Designing a minibinder against a DUF4192 family protein

How does a small protein grip a surface where oily side chains lie among charges and exposed backbone? Burying hydrocarbon is favorable, but a polar group stripped of water needs a new partner. Our target, a DUF4192 family protein, poses this problem to a 68-residue minibinder. Every structure and binding outcome here is a computer prediction, not a measurement.

Target sequence: MSFQDLPPTWTDHPLSDPCLATDVVDLLVSLGDRHRGTFTVVLCDQDTRYRAALAVDLPSEFEHQGRSLAAGDLCTSALTPIMPAVRTAPGTTMLLALGRPGPPTLPALDTEWATAATRTCQAAQVPLLGFYVATPQHIYEPLRPAVAAA

Starting binder: HLRLRGLTAEDLADGSPYYEVVAIFKKAPNFEFILGIFAEKSDAERYLRDMIEDHGDYILSIEIREVR

Co-folded model of the target and the binder:
């Protein structure tokens, strides 16, 4: 999947659609963001249409050295400056992407980030449309299990 | 020590100028895409370079807009 599959008017389409959301993450989270470690917050309206994207630069030790800072605390710290603005615009929804280097999946780290993001959004009463991890090779949702029919 | 590359509630309340990275892609030449918003011009400039490096073959134009 890539941003090249996005329809020309994708900002008018709901980002609650996982296929569209994945392509948008591929567009917005640059390879540079993924190599440096960047947490991207996409703000959407109540119909889950794109409004803005913000990002937080992560410490370089995040990459794949593990535990110098707790991943959940980093996630909470990244979201905290944004929540006041979100609270002034009722109906705002969020799409989140962790851009990181390293292997396509790091299940423990990726799940800790996604879980912290879910809890933070839930506590702030902001709907979370999805949490994505974007590496140079792969974009996926750590908390979206394989299709149940499998 | 985390650096936010976008607007905060404080920035919006101050009425400070901000910066948009805006692209037109070859597949949608009549549509402007706001790829990110930034409080600092240097962050927008870095992101613009990233977009050119990543997607340059697909970009018709890309620019930074100051919004007051």
């Amino acid at each position: 999947m890539s941003f090249q599959d996005l329809p020309p008017t994708w900002t008018d389409h709901p980002l609650s659609d996982p296929c569209l959301a994945t392509d948008v993450v591929d567009l917005l989270v640059s390879l540079g963001d993924r190599h440096r470690g960047t947490f991207t917050v996409v703000l959407c309206d109540q119909d889950t249409r794109y409004r803005a994207a913000l990002a937080v630069d992560l410490p370089s030790e995040f990459e794949h050295q593990g535990r110098s800072l707790a991943a959940g605390d980093l996630c909470t710290s990244a979201l905290t400056p944004i929540m006041p603005a979100v609270r002034t615009a009722p109906g705002t929804t969020m799409l989140l992407a962790l851009g990181r280097p390293g292997p396509p999946t790091l299940p423990a780290l990726d799940t800790e980030w996604a879980t912290a993001a879910t809890r933070t959004c839930q506590a702030a009463q902001v709907p979370l449309l999805g949490f994505y991890v974007a590496t140079p090779q792969h974009i996926y949702e750590p908390l979206r299990p394989a299709v149940a029919a499998a | 020590h985390l650096r936010l590359r976008g607007l905060t509630a404080e920035d919006l309340a101050d009425g400070s100028p901000y910066y948009e990275v805006v692209a037109i892609f070859k597949k949608a030449p009549n549509f402007e895409f706001i790829l990110g918003i930034f409080a600092e011009k240097s962050d927008a400039e870095r992101y613009l370079r990233d977009m050119i490096e990543d997607h340059g073959d697909y970009i018709l134009s890309i620019e930074i807009r100051e919004v007051r």

Each variant is made from and compared with the reference, the best design so far. Residues belong to the binder unless marked as the target's.

Q: In the computational model, does Asp54Ala tighten or loosen the complex?

A: It loosens the complex. Asp54, in the binder's first helix, rests against target Leu31 and hydrogen-bonds to its backbone. Alanine's side chain cannot make that bond, a plausible cause, although the variant cannot be reliably placed.

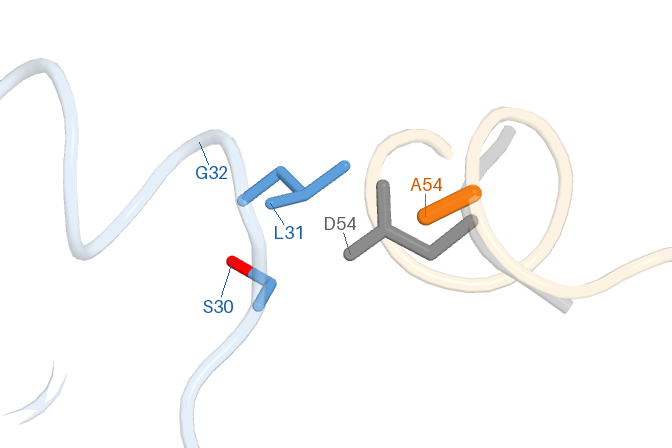
Asp54Ala laid onto the earlier pose, with the old side chain gray, the new one orange, and target Ser30, Leu31 and Gly32 blue. Here and below, any dashes link polar atoms that lie close in one sampled model; the description keeps to bonds found in a majority of the models.

Q: Is Phe33Ile predicted to improve on the reference?

A: Yes, greatly, and it becomes the reference. On the second strand, phenylalanine touches target Trp10, whereas isoleucine meets target Thr11 as well. Elsewhere, Leu2 gains contact with target Leu58. The smaller, branched side chain seems to fit better.

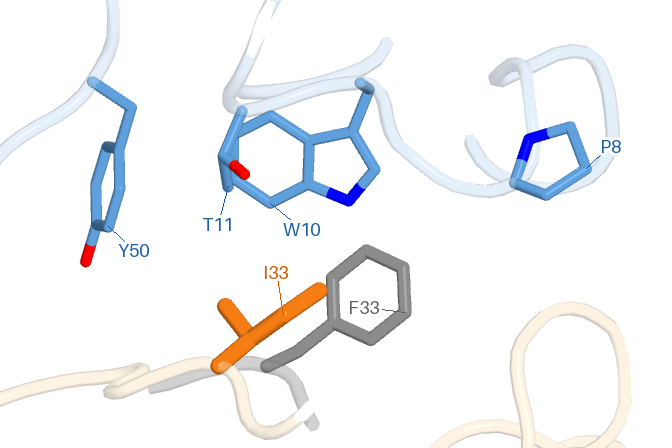
Phe33Ile beside target Pro8, Trp10, Thr11 and Tyr50.

Q: Which label fits Leu4Tyr, Asp50Glu and Ile59Leu together: beneficial, detrimental or neutral?

A: Strongly detrimental, by prediction. In the reference, loop residue Leu4 nestles against target Leu54, Val56 and Ile82, helical Asp50 bonds with target Ser30 and Arg36, and loop residue Ile59 has no lasting partner. Tyrosine may crowd the nonpolar patch, but with no dependable modelled complex and three mutations at once, we cannot assign blame.

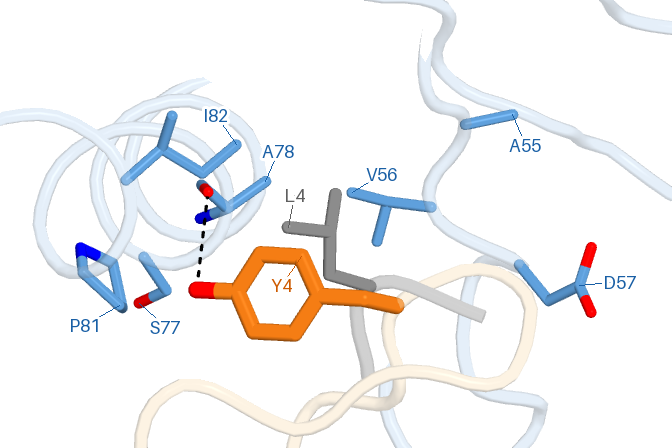
Leu4Tyr near target Val56, Ser77 and Ile82.

Q: What happens to binding in the Asp54Leu variant?

A: It is predicted to fall sharply, and the model settles on no convincing arrangement. Leucine offers bulk but, like alanine, cannot replace the hydrogen bond to the backbone of target Leu31. Both results suggest that polarity matters here.

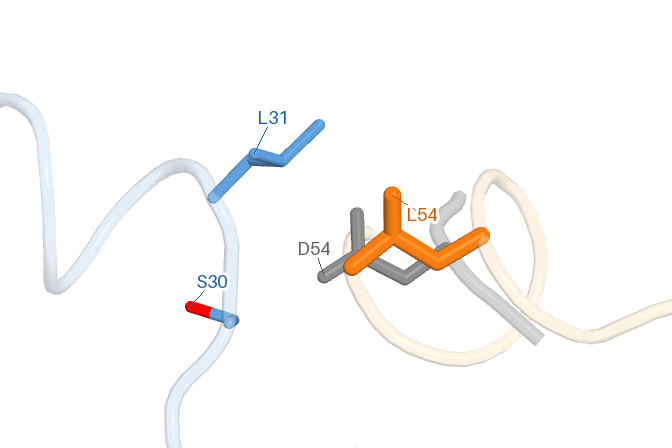
Asp54Leu beside target Ser30 and Leu31.

Q: Does Asp50Ala tighten or loosen the modelled complex?

A: It loosens it greatly, leaving the binder's placement uncertain. Asp50 hydrogen-bonds to target Ser30 and forms a salt bridge with target Arg36. Losing both probably outweighs any relief from the nearby negative charge of target Asp33.

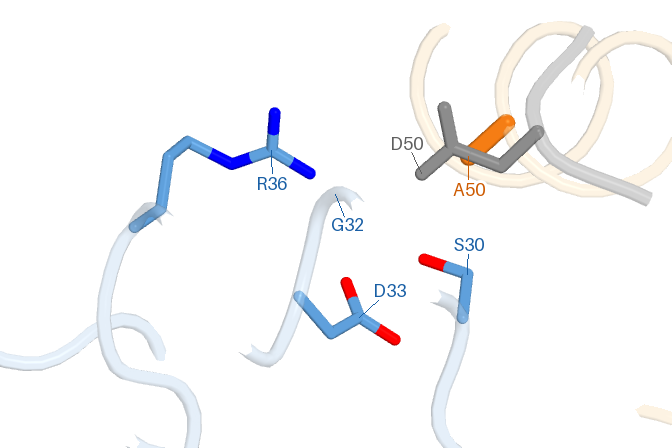
Asp50Ala with target Ser30, Gly32, Asp33 and Arg36.

Q: Would you expect His55Phe to improve on the reference?

A: No, the prediction is a large step backward. Both rings reach from the first helix to target Phe3 and Leu27, but only histidine hydrogen-bonds to that leucine's backbone. Packing alone appears insufficient.

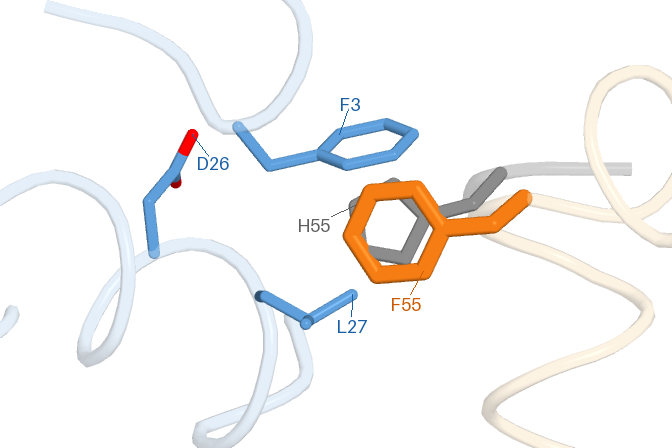
His55Phe beside target Phe3, Asp26 and Leu27.

Q: Is Ile33Ala beneficial, detrimental or neutral?

A: Highly detrimental in the model. Alanine gives up isoleucine's contacts with target Trp10 and Thr11, presumably because it is too short. Farther away, Leu2 loses target Leu58, and Arg5 loses its packing and backbone hydrogen bond with target Ala55.

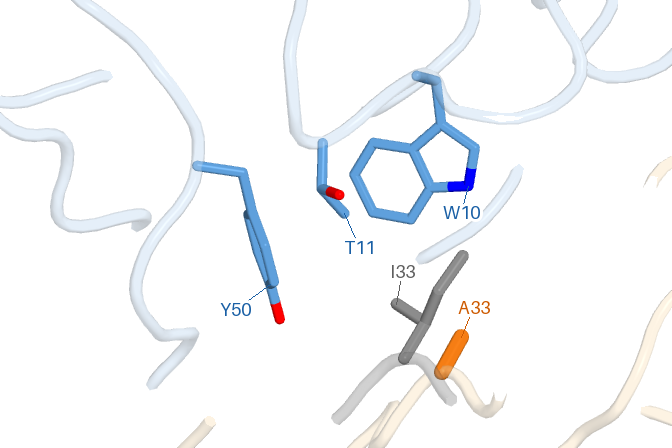
Ile33Ala near target Trp10, Thr11 and Tyr50.

Q: What does Leu35Ala do to binding?

A: Predicted binding drops steeply. Leu35, on the second strand, lies against target Leu27 and Leu28, while alanine only grazes target Leu28, Tyr50 and Ala53. Ile37 gains a contact, but Leu2 and Met51 give up some packing. The mutation probably leaves a hydrophobic patch poorly filled.

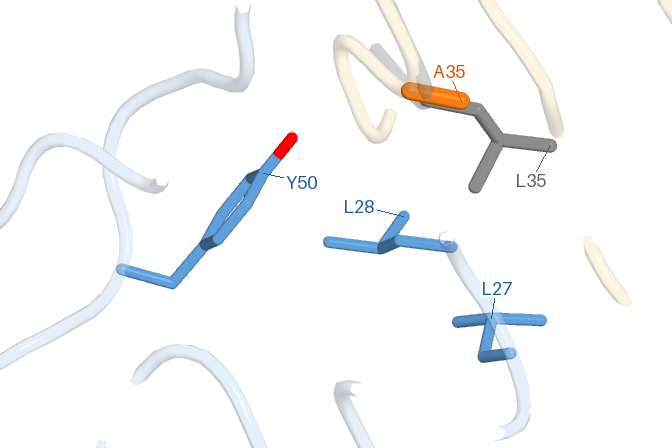
Leu35Ala with target Leu27, Leu28 and Tyr50.

Q: In the model, does Leu12Asn tighten or loosen the complex?

A: It loosens it considerably. This loop leucine merely brushes target Ala85, and asparagine holds no contact, which hardly explains so large an effect. Leu2 also loses target Leu58, and Arg5 its backbone bond to target Ala55, so the loop may shift.

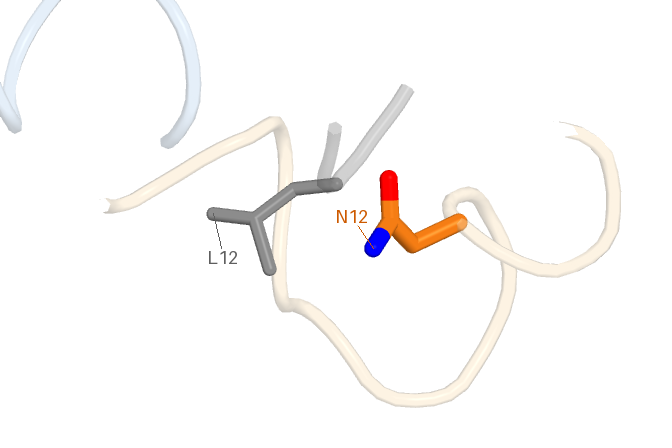
Leu12Asn, with the old binder laid onto the new pose and no target residue close enough to draw.

Q: Are Ala28Met, Asp54Ser and His55Asn together predicted to be an improvement?

A: No, a large step backward, with no trustworthy structure to inspect. In the reference, loop residue Ala28 touches target Pro8, while Asp54 and His55 bond to the target backbone. Serine and asparagine may lack the geometry for those bonds, or methionine may be too large. We cannot separate these possibilities.

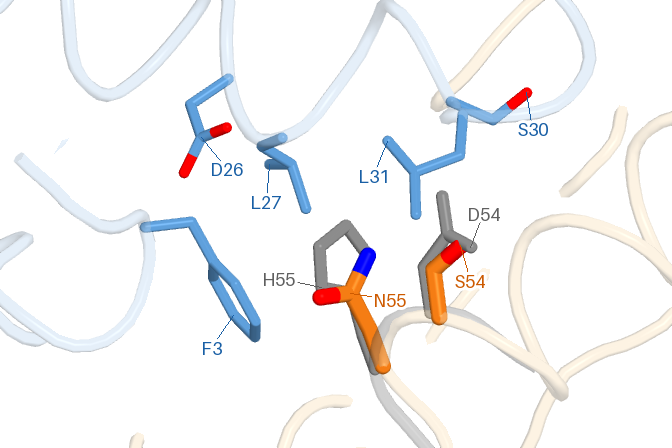
His55Asn and Asp54Ser near target Phe3, Leu27, Ser30 and Leu31.

Q: Which label suits the combination of Arg5Pro, Phe31Arg and Ile33Asn: beneficial, detrimental or neutral?

A: Beneficial, by prediction, and all three enter the reference. Loop residue Arg5 forms salt bridges with target Asp33 and Asp57 and a backbone bond with target Ala55; proline instead leans on target Leu54. In another loop, Phe31 has no steady partner, but arginine touches target Thr9, hydrogen-bonds to target Thr11 and pairs with the charge of target Asp12. Asn33 trades packing for a hydrogen bond to target Trp10, and Leu2 loses some packing. Arg31 is a tempting explanation, but its contribution is not isolated.

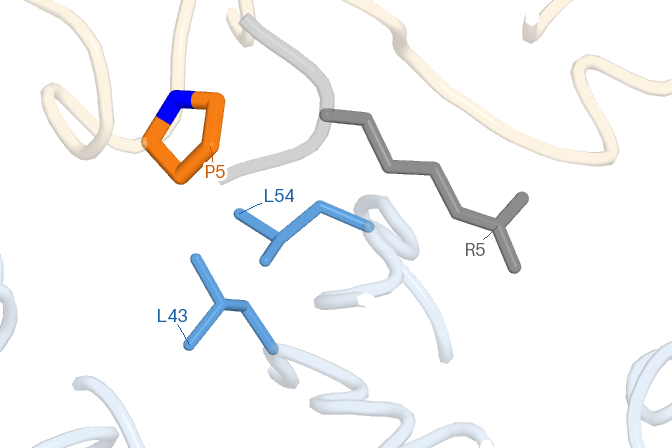
Arg5Pro near target Leu43 and Leu54, with the old binder laid onto the new pose.

Q: What happens to binding with Pro5Arg, Leu48Lys and Asp50Glu?

A: It is predicted to go down. Arg5 loses proline's contact with target Leu54 without recovering its former salt bridges. Helix position 48 stays out of contact. Glu50 keeps the bonds to target Ser30 and Arg36 but no longer packs against that serine. Lys27 and His55 gain packing, while Asn33 loses its hydrogen bond. No single cause can be picked out.

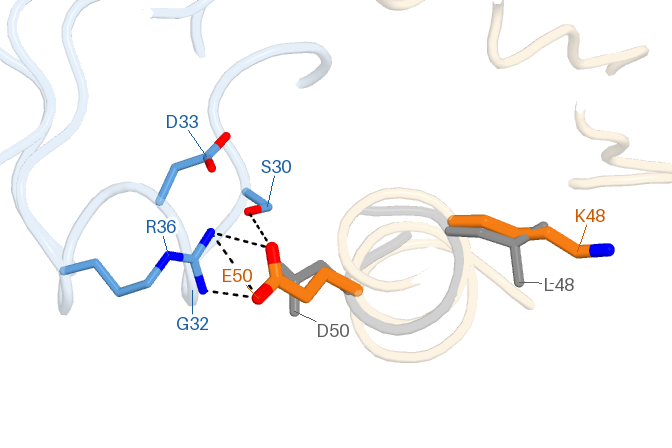
Asp50Glu and Leu48Lys with target Ser30, Asp33 and Arg36.

Q: Do Pro5Arg, Arg46Lys and Asp50Glu tighten or loosen the modelled complex?

A: They loosen it greatly. Again Arg5 finds no partner and Glu50 keeps its polar bonds. In the first helix, Lys46 loses arginine's salt bridge to target Asp57 and its packing against target Arg36, yet stays near the latter's positive charge. That uncompensated repulsion may explain why this variant fares worse than the previous one.

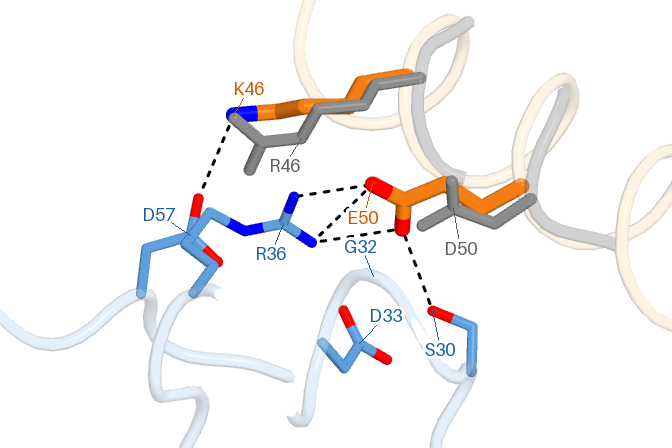
Asp50Glu and Arg46Lys with target Ser30, Asp33, Arg36 and Asp57.

Q: Is Asn33Ile predicted to improve on the reference?

A: Yes, an improvement, and it is carried forward. The hydrogen bond to target Trp10 gives way to packing against target Trp10 and Thr11. This suggests that the earlier triple mutation helped despite its asparagine.

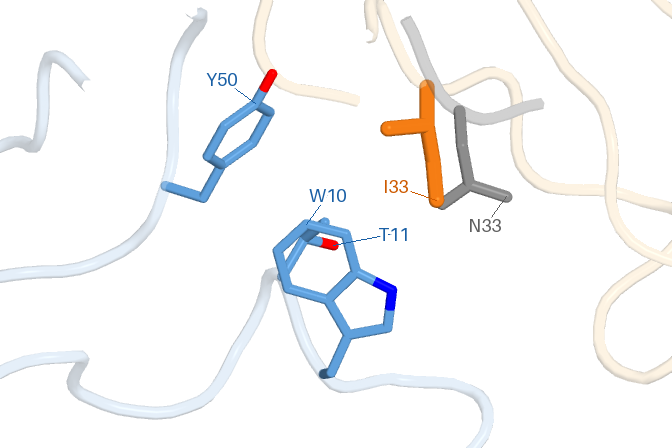
Asn33Ile beside target Trp10, Thr11 and Tyr50.

Q: Would you label Thr8Ile beneficial, detrimental or neutral?

A: Neutral in the model, so the reference stands. Neither side chain at this loop position holds a contact with the target, so the added hydrocarbon apparently buys nothing.

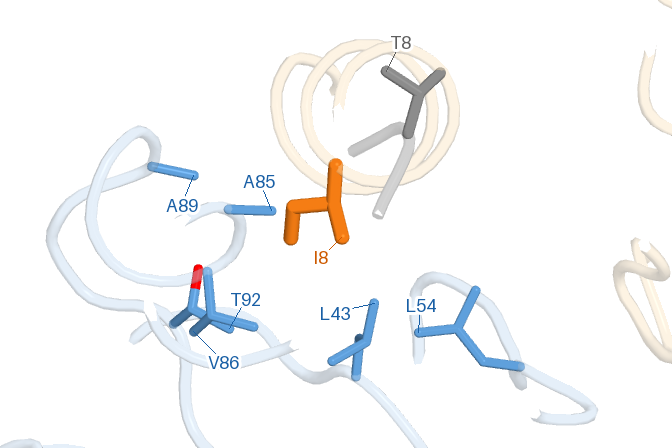
Thr8Ile with target Leu43, Leu54, Ala85 and Val86.

Q: What happens to binding in the Lys27Ile variant?

A: Computed binding goes down. Isoleucine preserves this loop's contact with target Pro8 but loses lysine's hydrogen bond to the backbone of target Gln4, the likely reason for the decline.

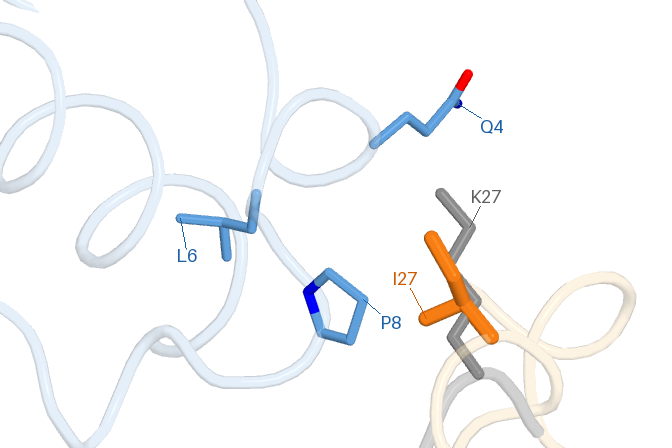
Lys27Ile beside target Gln4, Leu6 and Pro8.

Q: Does Ile33Val tighten or loosen the complex?

A: Neither; the modelled complex is about as tight, and isoleucine stays. Valine keeps contact with target Trp10 while losing target Thr11. Set beside phenylalanine, alanine and asparagine, this suggests that a compact, branched, nonpolar fit against the tryptophan matters most.

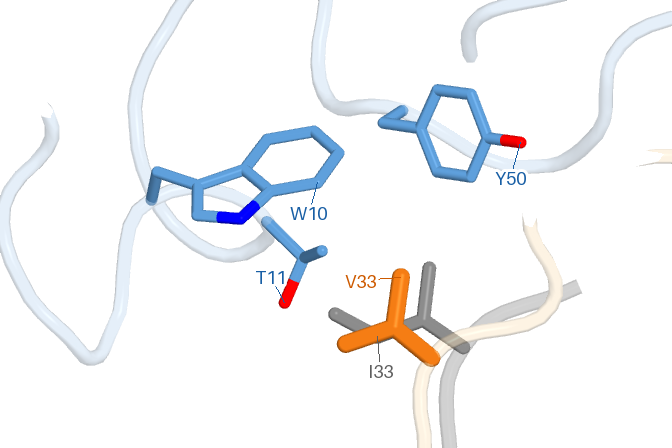
Ile33Val near target Trp10, Thr11 and Tyr50.

Q: Is Ile37Glu predicted to be an improvement?

A: No, roughly equal, and it is not kept. This second-strand position loses its packing against target Leu54 but retains its backbone hydrogen bond to target Ala53, while Thr8 gains contact with target Ala85. The main chain may matter more here than the side chain.

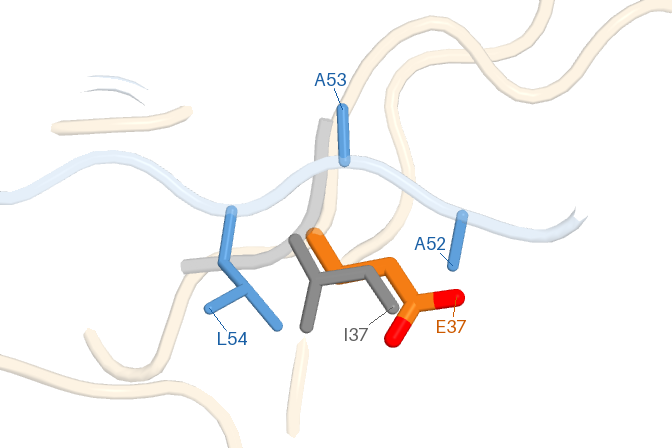
Ile37Glu beside target Ala52, Ala53 and Leu54.

The best design overall carries Arg5Pro, Phe31Arg and Phe33Ile, and is predicted to bind far better than the start, with a confidently modelled interface.

Final binder: HLRLPGLTAEDLADGSPYYEVVAIFKKAPNREIILGIFAEKSDAERYLRDMIEDHGDYILSIEIREVR

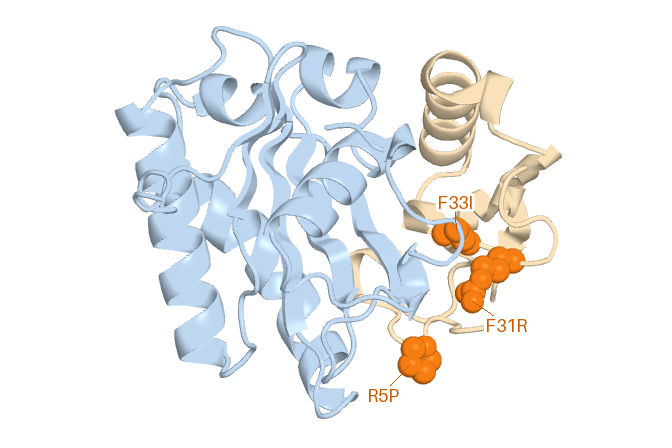
The final complex, with the target pale blue, the binder pale orange, and side chains that differ from the start as orange spheres.

What, then, does this target want? On the binder's second strand, the predictions favor isoleucine or valine at 33 against target Trp10, and leucine at 35 against target Leu28. Along the first helix they favor polar partners: Asp50 for target Ser30 and Arg36, Asp54 and His55 for the target backbone, and probably Arg46 for target Asp57. In the loops they favor Lys27 for its hydrogen bond, Leu12 despite its scant contact, and Pro5 with Arg31, supported only as a pair.

Positions 8 and 37 tolerate the replacements tried. The predictions argue against shrinking 33 or 35 to alanine, placing phenylalanine or asparagine at 33, and exchanging the hydrogen-bonding side chains at 27, 50, 54 or 55 for nonpolar ones.